Interviewer: A tyrosine sits among greasy side chains on the sheet of our target, small ribosomal subunit protein bS6 from Candidatus Gottesmanbacteria.

The target reads: MRTYELMVVAKPDFPVDDEARRKSLVQDLVGEGVSVDTISVVGKKRLAYEIKKQTEGVYLLATLTGQSIKNAEIQKRANVNASVLRFLLIIKH

The starting antibody Fv reads: VH: EVKLVESGGGLVKLGGSLKLSCAASGFTFSKYYMSWVRQTPEKRLELVAAINPDGSSTYYPDTVKGLFTISRDNAKNTLYLQMSRLKSEDTALYYCTRDEVLGGFFIGIKYWGQGTSVTVSS VL: DIVLTQSTSSLSASLGDRVTITCRASQDIYNFLSWYQQRPDGTVKLLIYYADLLQSGVPSRFSGSGSGTDYSLTITNLEQEDIATYFCQQSVDNDGWTFGGGTKLEIK

Modelled complex:
């Protein structure tokens, strides 16, 4: 079991104040076998460049516990999720 | 081997203009974010401009906004900084940098040039 | 702008020592912090990114730690080539990257 951090950038209109929506967004990205331990709302920030015509995004920082979480698997799920602009997966320990 | 070579620095009078160039090689230039970072005589590092891969989006801190213009020529693998209305506080060593982006996030500057020196005299 | 403070501007240590350089941010930067080494000849090298990830080609005697507003760079087994100035940099705000003031390391 390893710990990970996942930064997710969602569309600016994502209902970030809804805890259930935050949790389902992250859980859908990481899959059923991954424990989503915490989700912090970083806030709405300007993007370094446009993504899907957006100049801003809502940043969420999640901590995860799981076995061998793969970037490619999250990318596949992110590609089909209209609310997700981008993500960054970091292995902590 | 990634190489960034700055040129165009020199001595310039207050209120003058100067254009810096950075020749890039050893990578696909058009795929990377690029920046100019300066080091003042007090040894402080400051970002002065950044530009995305196709040149459609730029960033400037308020201190130089409206005075400096970053641009790129992807056919010539060259980054530029046009400086105008120069002030004494613009005296610095100007570095060309290739910015590292992972998953759409800026994470650091892996490649720095040697720098080109700009001195603004009264 | 997010201000990064390196409270120690100059540090003197002996070969083989363990040294720690600190960087404090004026607000949470969510581990978007990198460390750079500037050698006396002016060359700049990325050491650490995302607070604690070691850049490829950097010796393992360098390490990063911290979270929130408080971050550190640790060098163990100090060597002569470690004479340099060390800078932290935050990149949490894509429009406002800022650097710490630097910590000059000397070997006595």
């Amino acid at each position: 079991m390893r710990t990970y951090e996942l930064m997710v950038v969602a569309k600016p209109d994502f209902p970030v104040d809804d805890e259930a929506r935050r949790k389902s967004l992250v859980q859908d990205l990481v899959g059923e076998g991954v424990s989503v331990d915490t989700i912090s709302v970083v806030g709405k920030k300007r993007l370094a460049y446009e993504i899907k015509k957006q100049t801003e995004g809502v940043y969420l920082l999640a901590t995860l516990t799981g076995q061998s979480i793969k970037n490619a698997e999250i990318q596949k799920r992110a590609n089909v999720n209209a609310s997700v602009l981008r993500f960054l997966l970091i292995i902590k320990h | 081997e990634v190489k960034l070579v700055e040129s165009g620095g020199g001595l310039v009078k207050l209120g003058g203009s100067l254009k810096l160039s950075c020749a890039a090689s050893g990578f696909t230039f058009s795929k990377y974010y690029m920046s100019w970072v300066r080091q003042t005589p007090e040894k402080r590092l400051e970002l002065v401009a950044a530009i995305n891969p196709d040149g459609s989006s730029t960033y400037y801190p308020d201190t130089v906004k409206g005075l400096f213009t970053i641009s790129r020529d992807n056919a010539k693998n060259t980054l530029y900084l046009q400086m105008s209305r120069l002030k004494s506080e613009d005296t610095a060593l100007y570095y060309c940098t290739r910015d590292e982006v992972l998953g759409g996030f800026f994470i650091g500057i892996k490649y720095w040039g040697q720098g080109t020196s700009v001195t603004v005299s009264s | 702008d997010i201000v990064l403070t390196q409270s120690t501007s100059s540090l003197s240590a002996s070969l083989g020592d363990r040294v720690t350089i600190t960087c404090r941010a004026s607000q949470d930067i969510y581990n978007f912090l990198s460390w750079y080494q500037q050698r006396p000849d002016g060359t700049v090298k990325l050491l650490i990114y995302y607070a604690d990830l070691l850049q490829s080609g950097v010796p393992s005697r360098f390490s990063g730690s911290g979270s929130g507003t408080d971050y550190s760079l640790t060098i163990t087994n100090l060597e002569q080539e470690d004479i340099a100035t060390y800078f932290c940099q935050q990149s949490v705000d894509n429009d406002g990257w800022t650097f710490g003031g630097g910590t000059k390391l000397e070997i006595k």

How should we read the comparisons?

Designer: Every structure, and every verdict on binding, is computed rather than measured. Numbering is sequential along each chain. Antibody residues are marked heavy or light; all others are the target's.

Interviewer: What comes of heavy phenylalanine 105 to tryptophan, light asparagine 31 to glycine and light tyrosine 50 to histidine?

Designer: They are predicted to diminish binding. Neither this mutant nor the start has a reliable placement, so the start remains the working design.

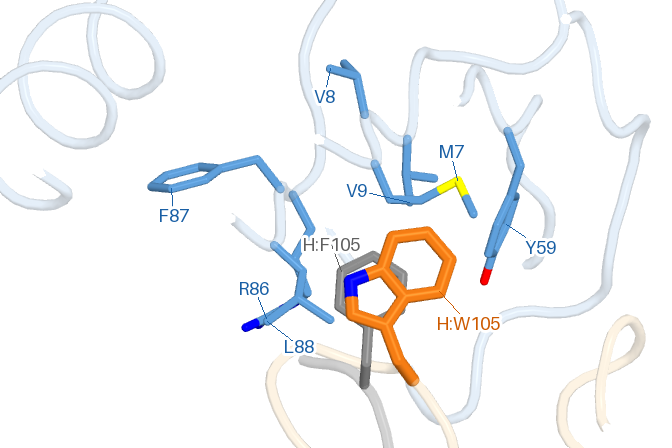
Heavy phenylalanine 105 to tryptophan near Tyr59 and Phe87, with old side chain gray, new orange and target blue. These views use one predicted model apiece and draw its polar contacts as dashes; the discussion ignores those that don't recur across predictions.

Interviewer: And heavy glycine 103 to serine, heavy phenylalanine 105 to asparagine, light tyrosine 50 to arginine and light asparagine 94 to tyrosine?

Designer: Predicted binding diminishes again, with the pose too uncertain to say why.

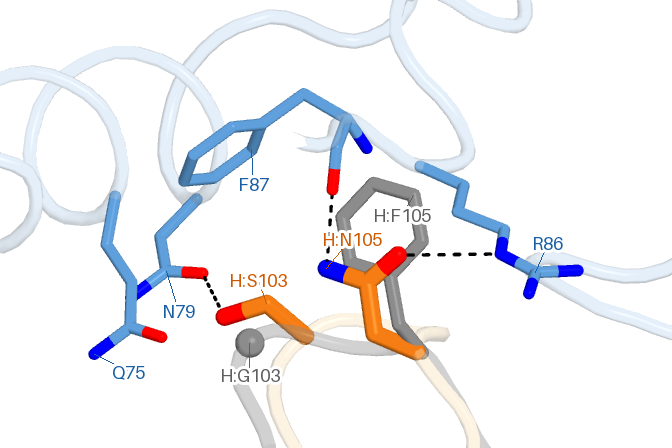
Heavy phenylalanine 105 to asparagine and glycine 103 to serine near Arg86, with the old binder overlaid on the new pose.

Interviewer: Heavy leucine 102 to tyrosine, light tyrosine 50 to leucine and light leucine 53 to isoleucine?

Designer: These too are expected to diminish binding, with no trustworthy contacts to interpret.

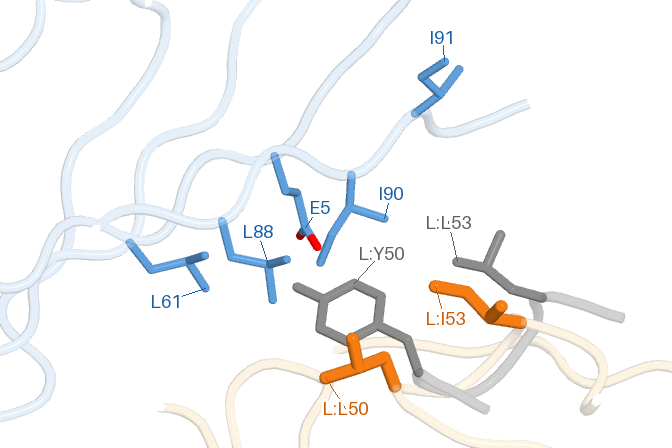
Light tyrosine 50 to leucine and leucine 53 to isoleucine near Glu5 and Ile90.

Interviewer: Heavy leucine 102 to isoleucine with light valine 92 to phenylalanine?

Designer: The pair is predicted to boost binding greatly, and both enter the working design. A credible pose emerges, with heavy Ile102 against Leu88 and light Phe92 against Val42 and Lys45. The ring plausibly covers valine and the lysine's hydrocarbon stem, though either mutation could be responsible.

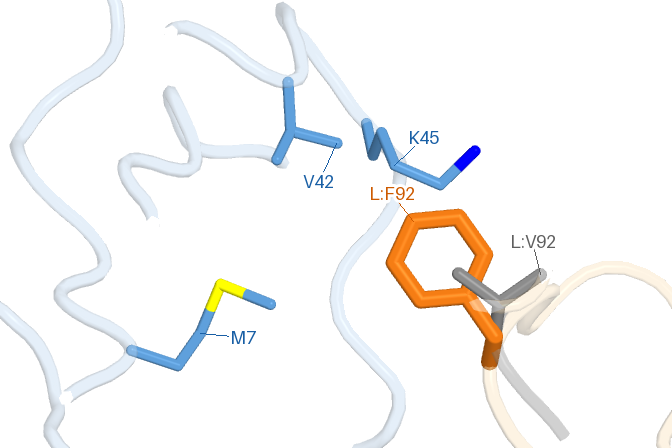
Light valine 92 to phenylalanine near Val42 and Lys45.

Interviewer: What about heavy glycine 104 to isoleucine?

Designer: It boosts predicted binding and is kept. Glycine's backbone hydrogen bond to Arg86 gives way to packing against Leu47, Ile51 and Arg86, while heavy Phe105 leaves Arg86. Burying a greasy side chain apparently outweighs those losses.

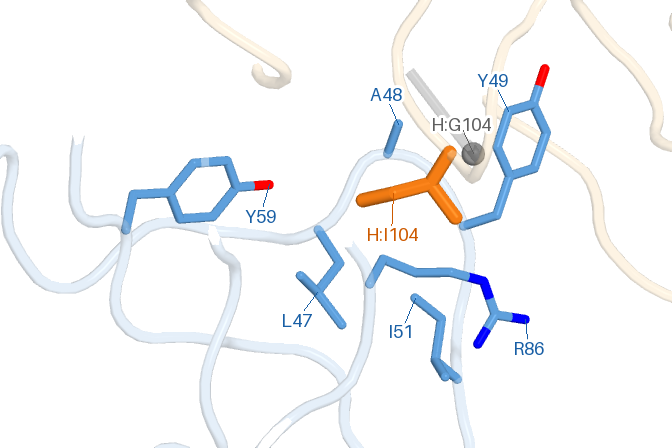
Heavy glycine 104 to isoleucine near Leu47, Ile51 and Arg86.

Interviewer: Light aspartate 93 to asparagine?

Designer: Modelled binding holds steady, so aspartate stays. It only grazes Lys45, and asparagine makes no lasting contact, suggesting that this charge matters little.

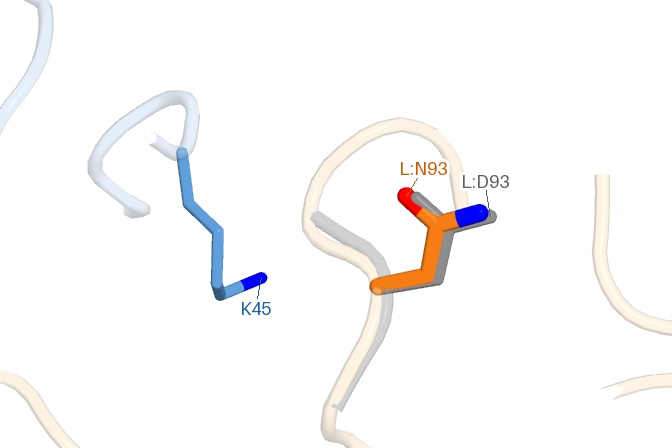
Light aspartate 93 to asparagine near Lys45.

Interviewer: Heavy glycine 103 to asparagine, heavy isoleucine 107 to leucine, light tyrosine 30 to tryptophan and light aspartate 95 to glutamine?

Designer: Together they are predicted to boost binding, and all carry forward. Where glycine brushed Arg86, heavy Asn103 rests against it and hydrogen-bonds to the Phe87 backbone. Light Trp30 extends tyrosine's Val42 contact to Ser40 and Leu61, and heavy Leu107 retains Leu88. The gains seem to offset losing light Asp95's salt bridge to Arg46 and some heavy-chain packing on Tyr49, which heavy Ile104 now meets.

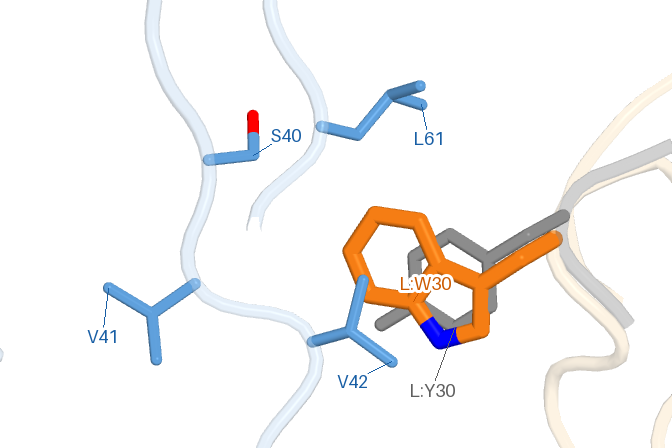
Light tyrosine 30 to tryptophan near Ser40, Val42 and Leu61.

Interviewer: How about heavy tyrosine 33 to glycine, heavy serine 57 to arginine and heavy phenylalanine 105 to tryptophan?

Designer: Computed binding diminishes sharply. Heavy Arg57 gains a salt bridge to Glu50, and heavy Trp105 keeps phenylalanine's partners, but heavy Ile102 and light Phe32 lose Leu88. Perhaps the larger ring displaces its neighbors, or glycine loosens its loop.

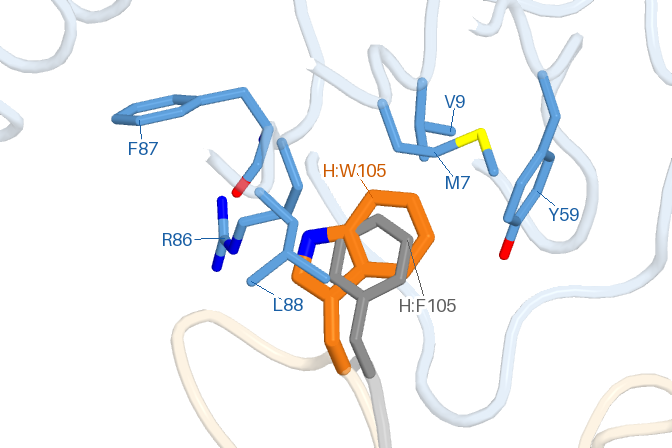
Heavy phenylalanine 105 to tryptophan near Met7, Tyr59 and Leu88.

Interviewer: Light isoleucine 29 to valine, light alanine 51 to serine and light aspartate 93 to asparagine?

Designer: The prediction is essentially unchanged, and none is adopted. These positions have little or no target contact before or after, although light Asn31 gains a hydrogen bond to Glu5.

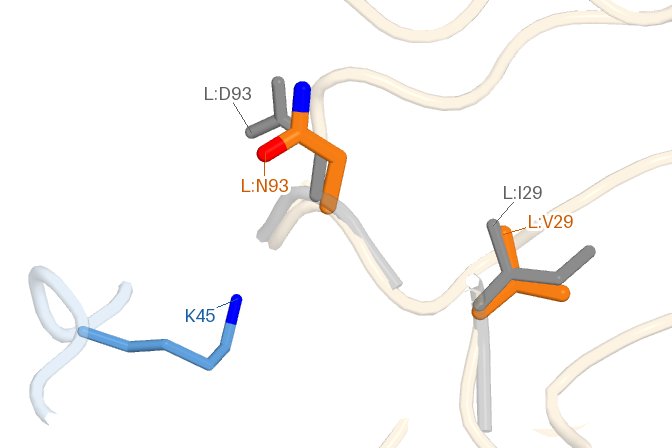
Light aspartate 93 to asparagine and isoleucine 29 to valine, with Lys45.

Interviewer: Heavy asparagine 103 to isoleucine, heavy phenylalanine 105 to leucine, light leucine 53 to isoleucine and light glutamine 95 to tyrosine?

Designer: This set is predicted to diminish binding greatly. The hydrogen bond to Phe87 disappears. Heavy Phe105 spans Met7, Val9, Tyr59, Phe87 and Leu88, whereas leucine reaches only Tyr59 and Leu88. New contacts, including light Tyr95 on Arg46, apparently cannot compensate.

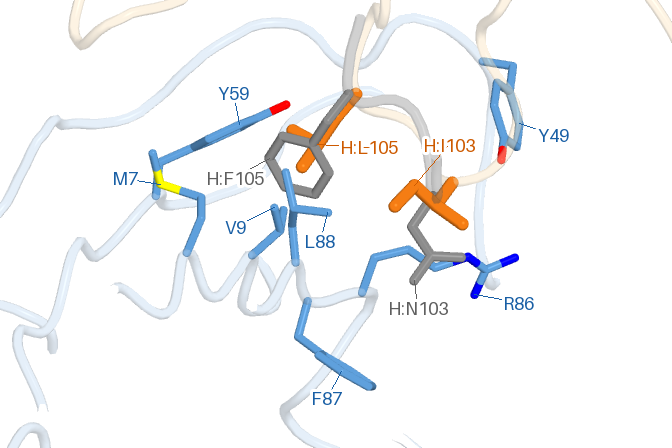
Heavy phenylalanine 105 to leucine and asparagine 103 to isoleucine near Phe87 and Leu88.

Interviewer: And heavy tyrosine 33 to phenylalanine, heavy asparagine 103 to threonine, heavy isoleucine 104 to valine and light phenylalanine 92 to glutamate?

Designer: Expected binding is much diminished. Light Glu92 forms a salt bridge with Lys45 but gives up Val42. Heavy Thr103 hydrogen-bonds to Tyr49 instead of Phe87, and light Phe32 loses Leu88. An exposed charge pair may poorly replace hydrophobic packing.

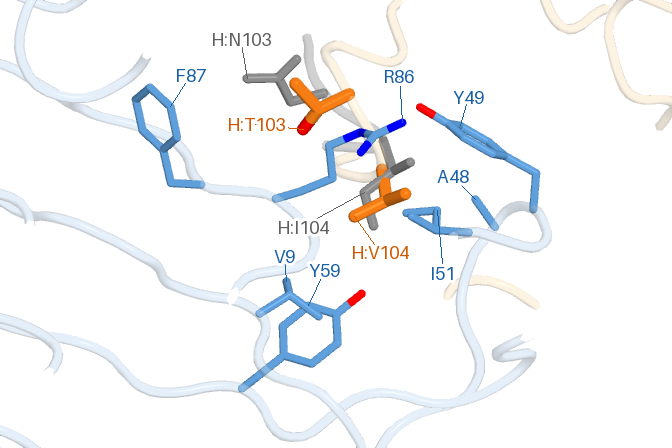
Heavy isoleucine 104 to valine and asparagine 103 to threonine near Tyr49 and Arg86.

Interviewer: Heavy glycine 108 to serine, light alanine 51 to serine and light tryptophan 97 to tyrosine?

Designer: They boost modelled binding and join the working design. None steadily touches the target before or after, so the effect may come through loop shape. Heavy Leu107 shifts from Leu88 to Ile90, light Asn31 hydrogen-bonds to Glu5, and light Tyr50 reaches Lys92.

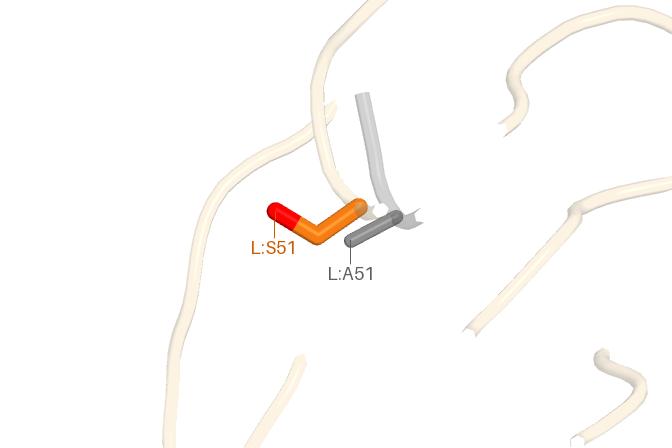
Light alanine 51 to serine, with no target residue close enough to draw.

Interviewer: Heavy tyrosine 33 to isoleucine, heavy phenylalanine 105 to tyrosine, light phenylalanine 32 to leucine and light glutamine 95 to methionine?

Designer: Binding is predicted to diminish steeply. Heavy Tyr105 loses Val9 and Phe87, possibly because its hydroxyl suits that greasy patch poorly. Light Leu32 also abandons Met7 and Leu88, so the cause is unresolved.

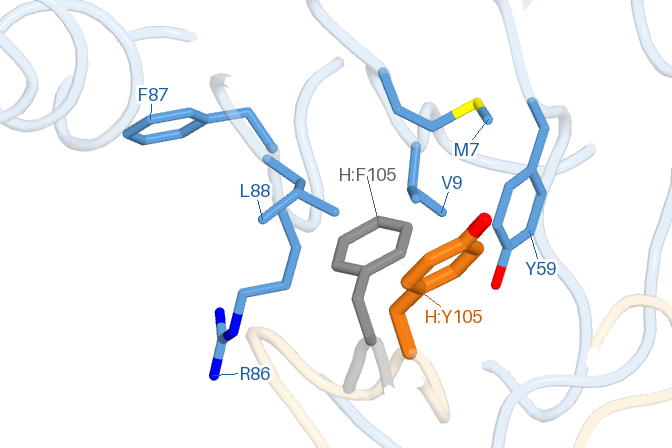
Heavy phenylalanine 105 to tyrosine near Val9 and Phe87.

Interviewer: What about heavy phenylalanine 105 to alanine, light tyrosine 50 to lysine, light aspartate 52 to serine and light phenylalanine 92 to arginine?

Designer: They greatly diminish predicted binding, and no dependable pose survives. Removing three contacting rings and light Asp52's salt bridge to Lys92 probably strips away too much support.

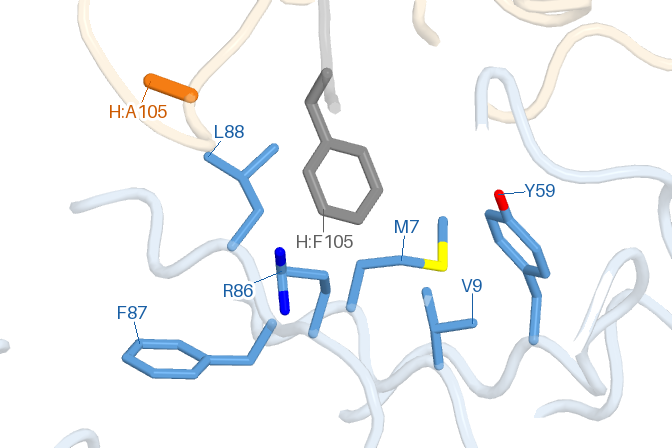
Heavy phenylalanine 105 to alanine near Met7 and Tyr59, with the mutant overlaid on the earlier pose.

Interviewer: Heavy isoleucine 104 to valine, light aspartate 52 to asparagine and light leucine 53 to isoleucine?

Designer: Though conservative, these are expected to diminish binding severely. Heavy Val104 falls short of Ile51, light Asn52 reduces the Lys92 salt bridge to a hydrogen bond, and light Ile53 slips off Lys92. Small losses of reach and charge may add up.

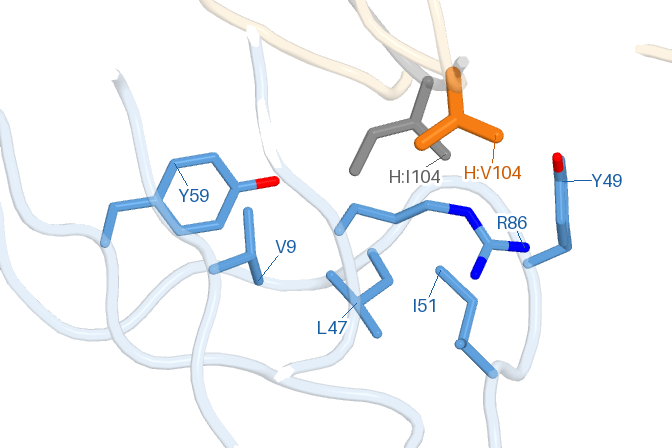
Heavy isoleucine 104 to valine near Tyr49, Ile51 and Arg86.

Interviewer: Light tryptophan 30 to methionine?

Designer: That alone greatly diminishes computed binding. Methionine keeps Val42 and Leu61 but misses Ser40, and heavy Ile104 loses Ile51. A flexible chain seems a poor substitute for a broad ring.

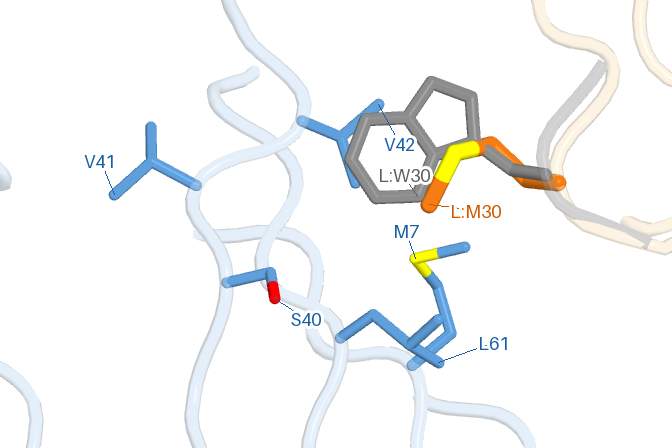
Light tryptophan 30 to methionine near Ser40, Val42 and Leu61.

Interviewer: Light tryptophan 30 to leucine?

Designer: It is also predicted to diminish binding greatly. Of tryptophan's partners only Val42 remains, again suggesting that breadth matters. Elsewhere, heavy Ile104 loses Ile51 and light Asn31 loses Glu5.

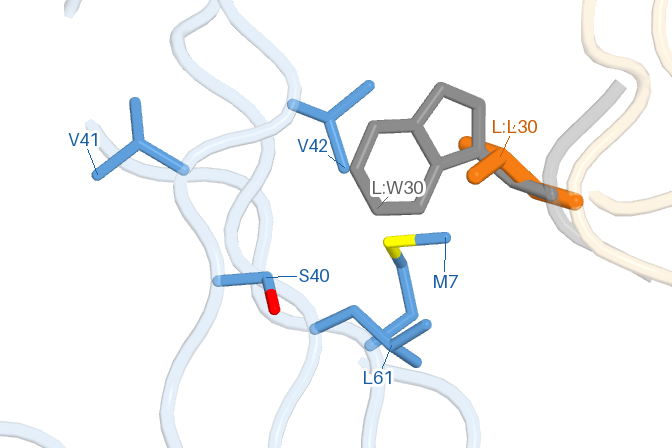
Light tryptophan 30 to leucine near Ser40, Val42 and Leu61.

Interviewer: Which design comes out best?

Designer: The working design that gained heavy Ser108, light Ser51 and light Tyr97, which has a confidently modelled interface and far better predicted binding than the start. It also carries heavy Ile102, Asn103, Ile104 and Leu107, and light Trp30, Phe92 and Gln95.

It reads: VH: EVKLVESGGGLVKLGGSLKLSCAASGFTFSKYYMSWVRQTPEKRLELVAAINPDGSSTYYPDTVKGLFTISRDNAKNTLYLQMSRLKSEDTALYYCTRDEVINIFFLSIKYWGQGTSVTVSS VL: DIVLTQSTSSLSASLGDRVTITCRASQDIWNFLSWYQQRPDGTVKLLIYYSDLLQSGVPSRFSGSGSGTDYSLTITNLEQEDIATYFCQQSFDNQGYTFGGGTKLEIK

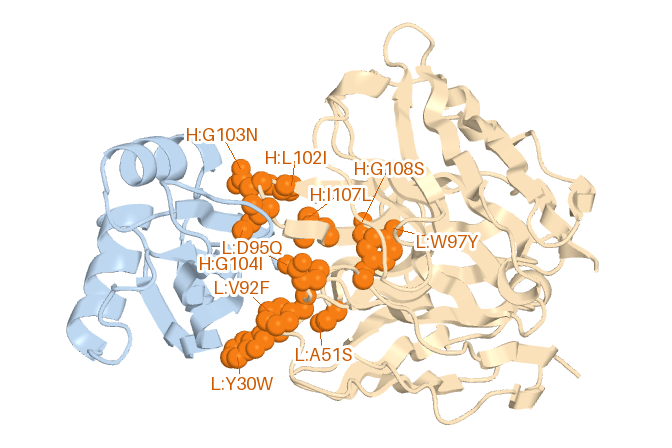
The final complex, target pale blue and binder pale orange, with side chains changed from the start as orange spheres.

Interviewer: So what does this target want?

Designer: The predictions favor broad hydrophobic cover of its sheet: phenylalanine at heavy 105 on the patch around Tyr59, aliphatic side chains at heavy 102 and 107 for Leu88 and Ile90, and rings at light 32 and 92. Single mutations give the clearest support to isoleucine at heavy 104, reaching Ile51, and tryptophan at light 30, spanning Ser40, Val42 and Leu61.

Around that core they favor matched polar groups: heavy Asn103 for the Phe87 backbone, light Asn31 and Tyr50 for Glu5, light Asp52 for Lys92, and light Asn94 for Tyr59 and the Arg46 backbone. They argue against shrinking light Trp30 and, less directly because those mutations come in groups, against replacing heavy Phe105 or trading packing for new salt bridges.